Student: The target is a thioredoxin family protein from Streptomyces vinaceus: MTNYLLFTSTTCGPCKFAKPTIHRVAIEKDVSVDDVVFQEAEGDSMFEVYEVSMVPTLMAIGEDDKEIERLVGKFTASAIGEFMEKTK

The starting nanobody, numbered sequentially along its chain, is: QVQLVESGGGLVQAGGSLRLSCAASRRLGDNTIIAWFRQAPGKEREFVAKIDWRDGRTTYGDSVKGRFTISRDKGKNTVYLQMDSLKPEDTAVYYCAAFIRGRVGGRVVLSDYWGQGTQVTVSS

Structure prediction before any mutation:
Amino acid sequence: MTNYLLFTSTTCGPCKFAKPTIHRVAIEKDVSVDDVVFQEAEGDSMFEVYEVSMVPTLMAIGEDDKEIERLVGKFTASAIGEFMEKTK
Amino acid sequence: QVQLVESGGGLVQAGGSLRLSCAASRRLGDNTIIAWFRQAPGKEREFVAKIDWRDGRTTYGDSVKGRFTISRDKGKNTVYLQMDSLKPEDTAVYYCAAFIRGRVGGRVVLSDYWGQGTQVTVSS
């Protein structure tokens, strides 16, 4: 089962919009909202290690715990829906 | 639940070399990234290097590229940082950290574990 990690920061305005949009689209795409985990930056260590250069970033993690793909930038319902459909 | 112990720090003259070790308390899985960070007094913690446990891919901070080499020994459950051409500005406490993608109840969980650090002092 694919899991999703959303990387955000407390100073990221678009990140506030991203969370509810992702949850709404997850319901529409039959993705459990419990499979979407939010990771908030509290320093650069986690972002540096996972090479997250901007927020929001949505990362899809496969059953082998490898990253499948990530979505960076446009967080429209359409973009999230396409992303979840190809990675679920 | 992973303990990391750094060793190999000390006092060295500029231009010299040191090798740091980071031993993990248990076998690390393939979904682990081990990284070195450093912090000098009055400065923010700085990324030094990382290595992917699975495939050995490495990445270095700009200030150390070409002088430092990170490596791992899966059999010994240990990561090394070879530091060559040391400069006084390399003086810092060096921390080893493990970043692990794990699962709890089928959900991915990101965890990070940090050692207590080892002092490196480079004299001019």

All structures and changes in binding here are computed predictions, unconfirmed by measurement.

What does V108->S do in the binder's CDR3?

Tutor: V108 rests against target N3, L5 and I61, its backbone hydrogen-bonding to N3. Predicted affinity falls with serine, so the starting design remains the baseline. S108 bonds to N3 but loses the packing, which probably accounts for the drop.

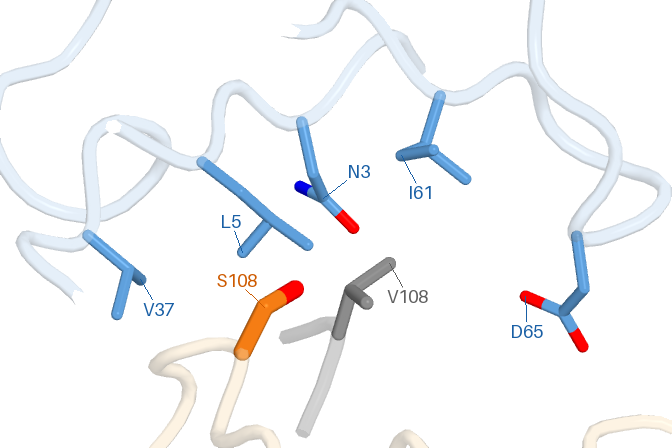
V108->S, with the old side chain gray, the new one orange, and target residues including N3, L5 and I61 blue. The close-ups each come from a single predicted structure, whose polar contacts are dashed; some don't hold up in repeat predictions, and the text doesn't count them.

Student: And D112->P, in the same loop?

Tutor: D112 lies against target M46. Predicted affinity is far lower, and aspartate stays. The candidate cannot be placed reliably on the target; proline may distort the loop.

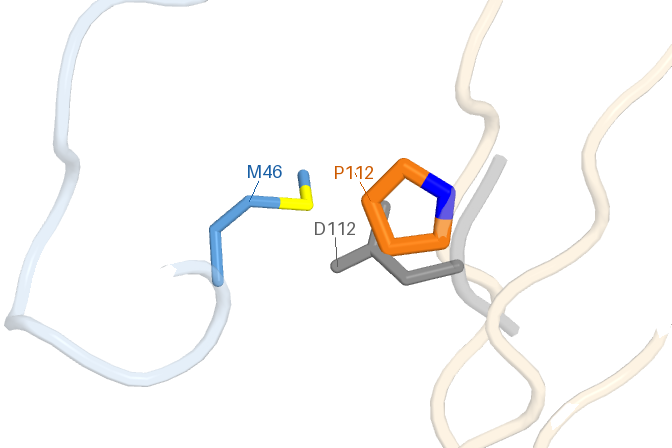
D112->P beside target M46.

Student: What about F99->L?

Tutor: F99, also in CDR3, covers target helix residues S45, M46, V49 and Y50. Predicted affinity decreases sharply, so the baseline stands. No dependable bound structure emerges, but leucine may be too small to replace the ring.

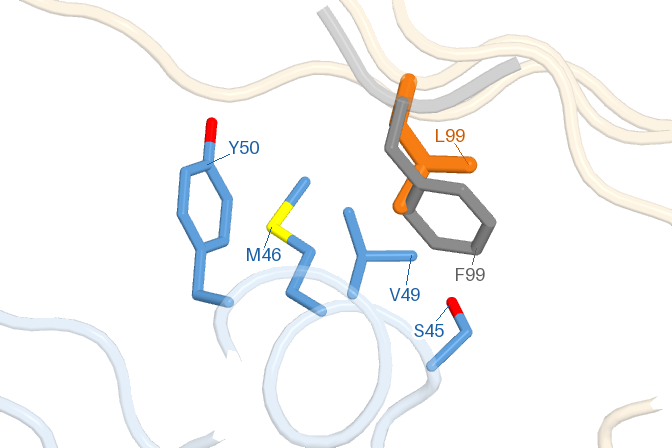
F99->L with target S45, M46, V49 and Y50.

Student: How does nearby R101->I fare?

Tutor: R101 touches target Y50 and hydrogen-bonds to the backbone of D65. Predicted affinity rises, and this becomes the baseline. I101 nestles against target Y50, I61 and D65, suggesting that a compact hydrophobic side chain suits this partly nonpolar spot. Binder D52 also gains a salt bridge to target K66.

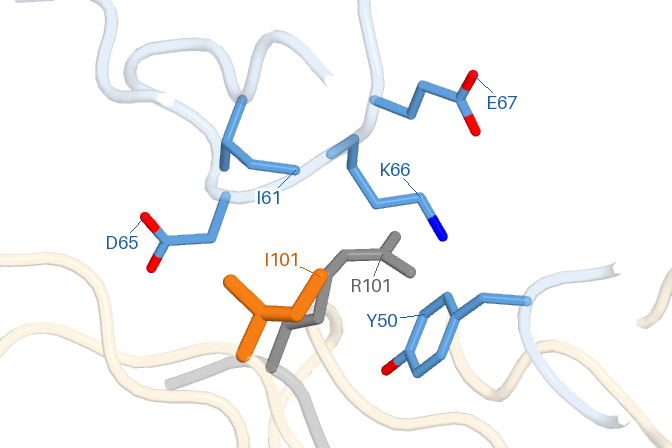
R101->I among target Y50, I61, D65 and K66.

Student: And G102->R, next along the loop?

Tutor: G102 only grazes target D65. Predicted affinity is about the same, so glycine stays. The arginine finds no lasting partner, which may be why its charge adds nothing.

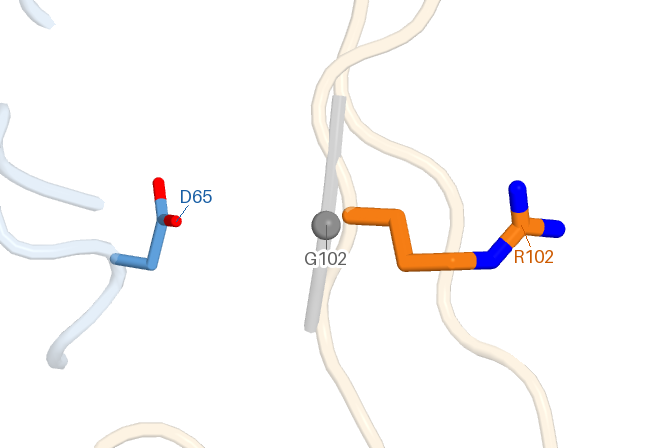
G102->R near target D65.

Student: What happens with I33->F in CDR1?

Tutor: I33 meets target V49 and Y50. Predicted affinity hardly moves, and the baseline is unchanged. Phenylalanine meets the same pair, apparently gaining nothing from its bulk.

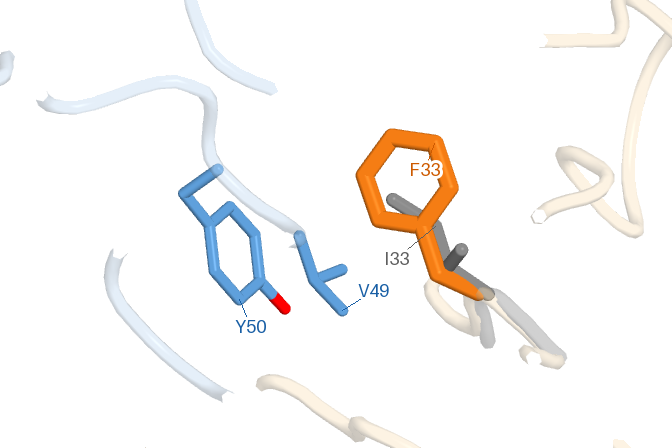
I33->F with target V49 and Y50.

Student: And R103->F in CDR3?

Tutor: R103 forms a salt bridge with target D65 and hydrogen-bonds to N3 and the backbones of M1 and G62. Predicted affinity falls steeply, so arginine is retained. The ring leans on N3 and D65 but cannot supply those polar bonds, the likely cause.

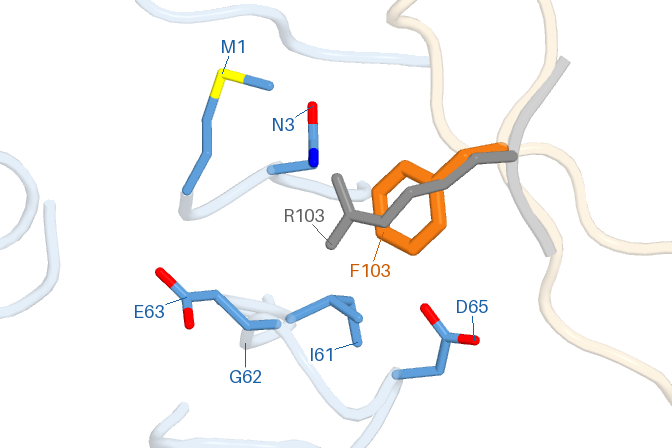
R103->F among target M1, N3, G62 and D65.

Student: What does L110->I do?

Tutor: This CDR3 leucine sits on a hydrophobic patch of target L5, F7, M46 and Y50. Predicted affinity increases, and the substitution joins R101->I in the baseline. Isoleucine touches the same residues, so those contacts leave the gain unexplained; its branching may fit more snugly.

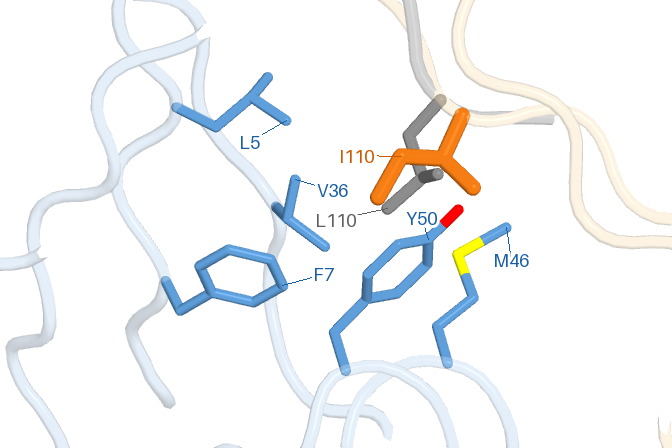
L110->I against target L5, F7, M46 and Y50.

Student: How about F99->R?

Tutor: F99 still spans target S45, M46, V49 and Y50. This candidate has far lower predicted affinity and is dropped. Arginine keeps only V49 and Y50, while binder I33 loses its hold on both. A charge probably sits poorly on this largely nonpolar surface.

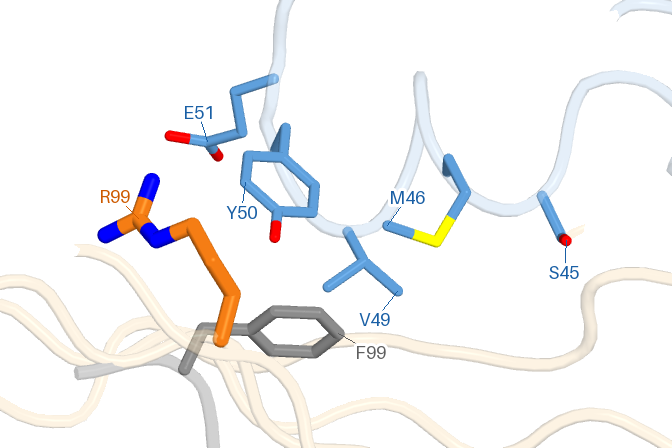
F99->R with target S45, M46, V49 and Y50.

Student: What does V108->S do on the present baseline?

Tutor: V108 now contacts target N3, L5 and I61, with a backbone hydrogen bond to D34. Predicted affinity is higher, so serine enters the baseline. S108 hydrogen-bonds to N3 and this time also packs against N3 and L5. The same substitution lowers predicted affinity in the starting design, so binder I101 and I110 may together seat the loop differently.

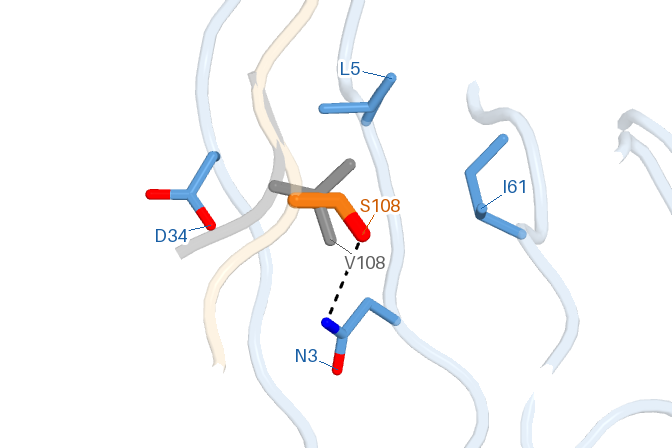
V108->S with target N3, L5, D34 and I61.

Student: And I101->F?

Tutor: I101 lies among target Y50, I61 and D65. There is a large decrease in predicted affinity, and isoleucine stays. Phenylalanine keeps I61 and D65 but loses Y50, and hydrogen bonds elsewhere disappear, including that from binder R103 to target M1. The ring may be too bulky.

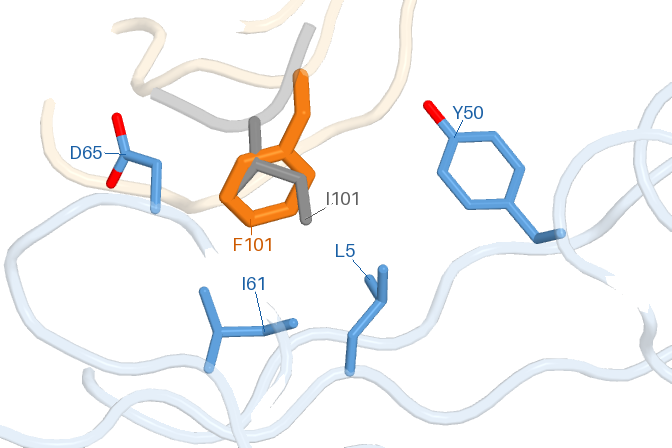
I101->F among target L5, Y50, I61 and D65.

Student: What comes of I33->V?

Tutor: I33 touches target V49 and Y50. Predicted affinity is essentially unchanged, and the substitution is not carried forward. Valine reaches only V49, so contact with Y50 seems dispensable from this position.

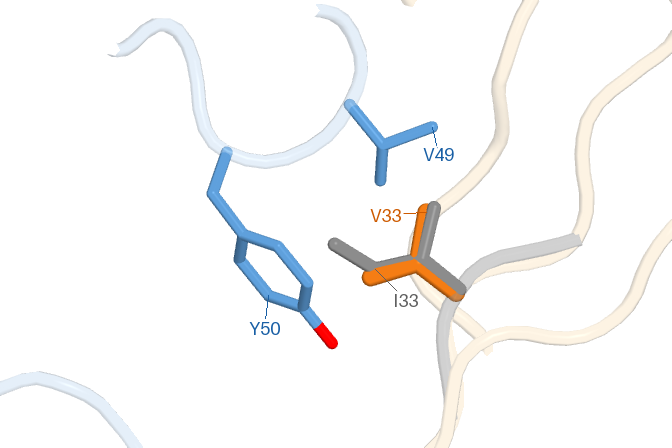
I33->V beside target V49 and Y50.

Student: And S108->I?

Tutor: S108 hydrogen-bonds to target N3 and sits against N3 and L5. Predicted affinity decreases, so serine remains. Isoleucine restores valine's contacts with target I61 and D34 but gives up the bond to N3. In this version of the loop, a small polar group seems worth more than extra packing.

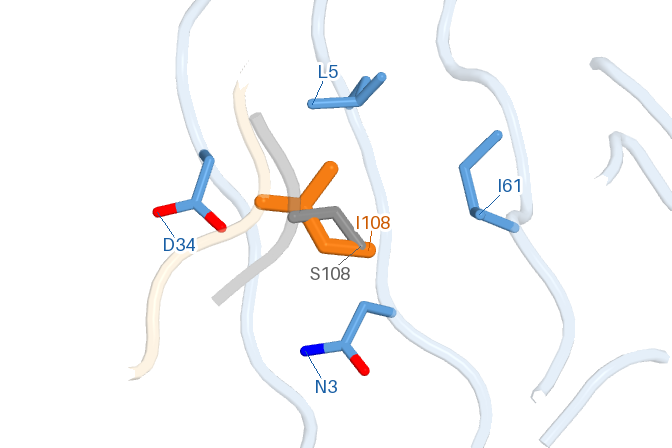
S108->I with target N3, L5, D34 and I61.

Student: What about its neighbour, R107->N?

Tutor: R107 lies against target D34, forms a salt bridge with it, and hydrogen-bonds to the backbone of V33. Predicted affinity holds roughly level, leaving the baseline as it is. Asparagine still touches D34 and bonds to target S32, perhaps offsetting the losses.

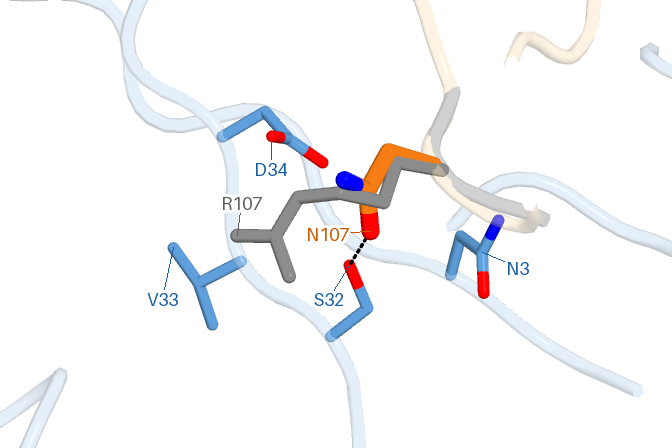
R107->N near target S32, V33 and D34.

Student: How does F99->I turn out?

Tutor: The F99 ring contacts target S45, M46, V49 and Y50. Predicted affinity falls a long way, and phenylalanine is kept. Isoleucine misses S45 and M46, suggesting that this position needs the ring's breadth as well as its hydrophobicity.

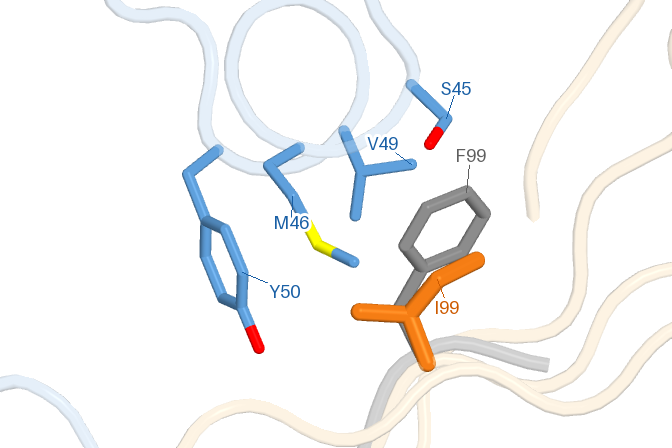
F99->I with target S45, M46, V49 and Y50.

Student: And I101->Y?

Tutor: I101 adjoins target Y50, I61 and D65. Predicted affinity is much lower, so the baseline holds. Tyrosine reaches target L5, I61 and D65 but, like phenylalanine, loses Y50. Binder D30 and D52 also lose their bonds to target K66, consistent with a bulky ring shifting the interface.

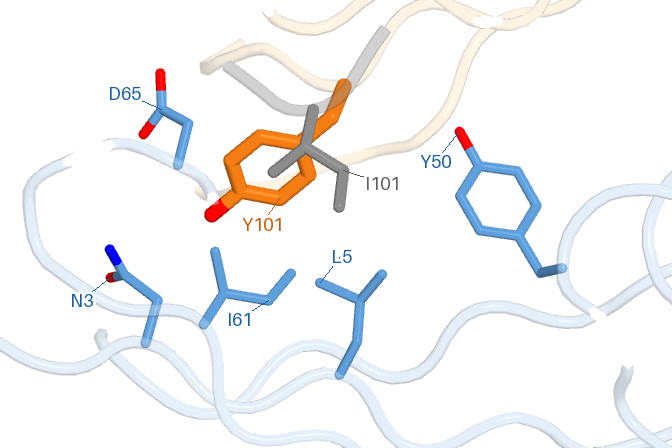
I101->Y among target L5, Y50, I61 and D65.

Student: Which design is best overall?

Tutor: The one carrying R101->I/V108->S/L110->I, whose predicted affinity is far higher than the starting design's and whose interface is modelled with confidence: QVQLVESGGGLVQAGGSLRLSCAASRRLGDNTIIAWFRQAPGKEREFVAKIDWRDGRTTYGDSVKGRFTISRDKGKNTVYLQMDSLKPEDTAVYYCAAFIIGRVGGRSVISDYWGQGTQVTVSS

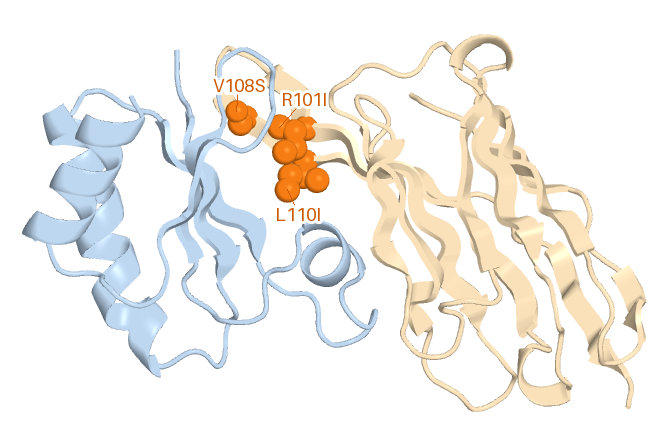
The whole final complex, with the target pale blue, the binder pale orange and the substituted side chains as orange spheres.

Student: So what does this target want from a binder?

Tutor: The predictions favor a closely fitted hydrophobic core in CDR3: phenylalanine at 99 across target S45, M46, V49 and Y50, isoleucine at 101 against Y50 and I61, and isoleucine at 110 on L5, F7, M46 and Y50. Beside that core, they favor arginine at 103 to engage target D65 and nearby backbone. Serine at 108 suits target N3, though its benefit appears only in the design with both new isoleucines.

Binder positions 33, 102 and 107 tolerate the substitutions tried, without gain. The predictions argue against smaller or charged replacements at 99, aromatic rings at 101, trading the charge at 103 for a ring, and proline at 112.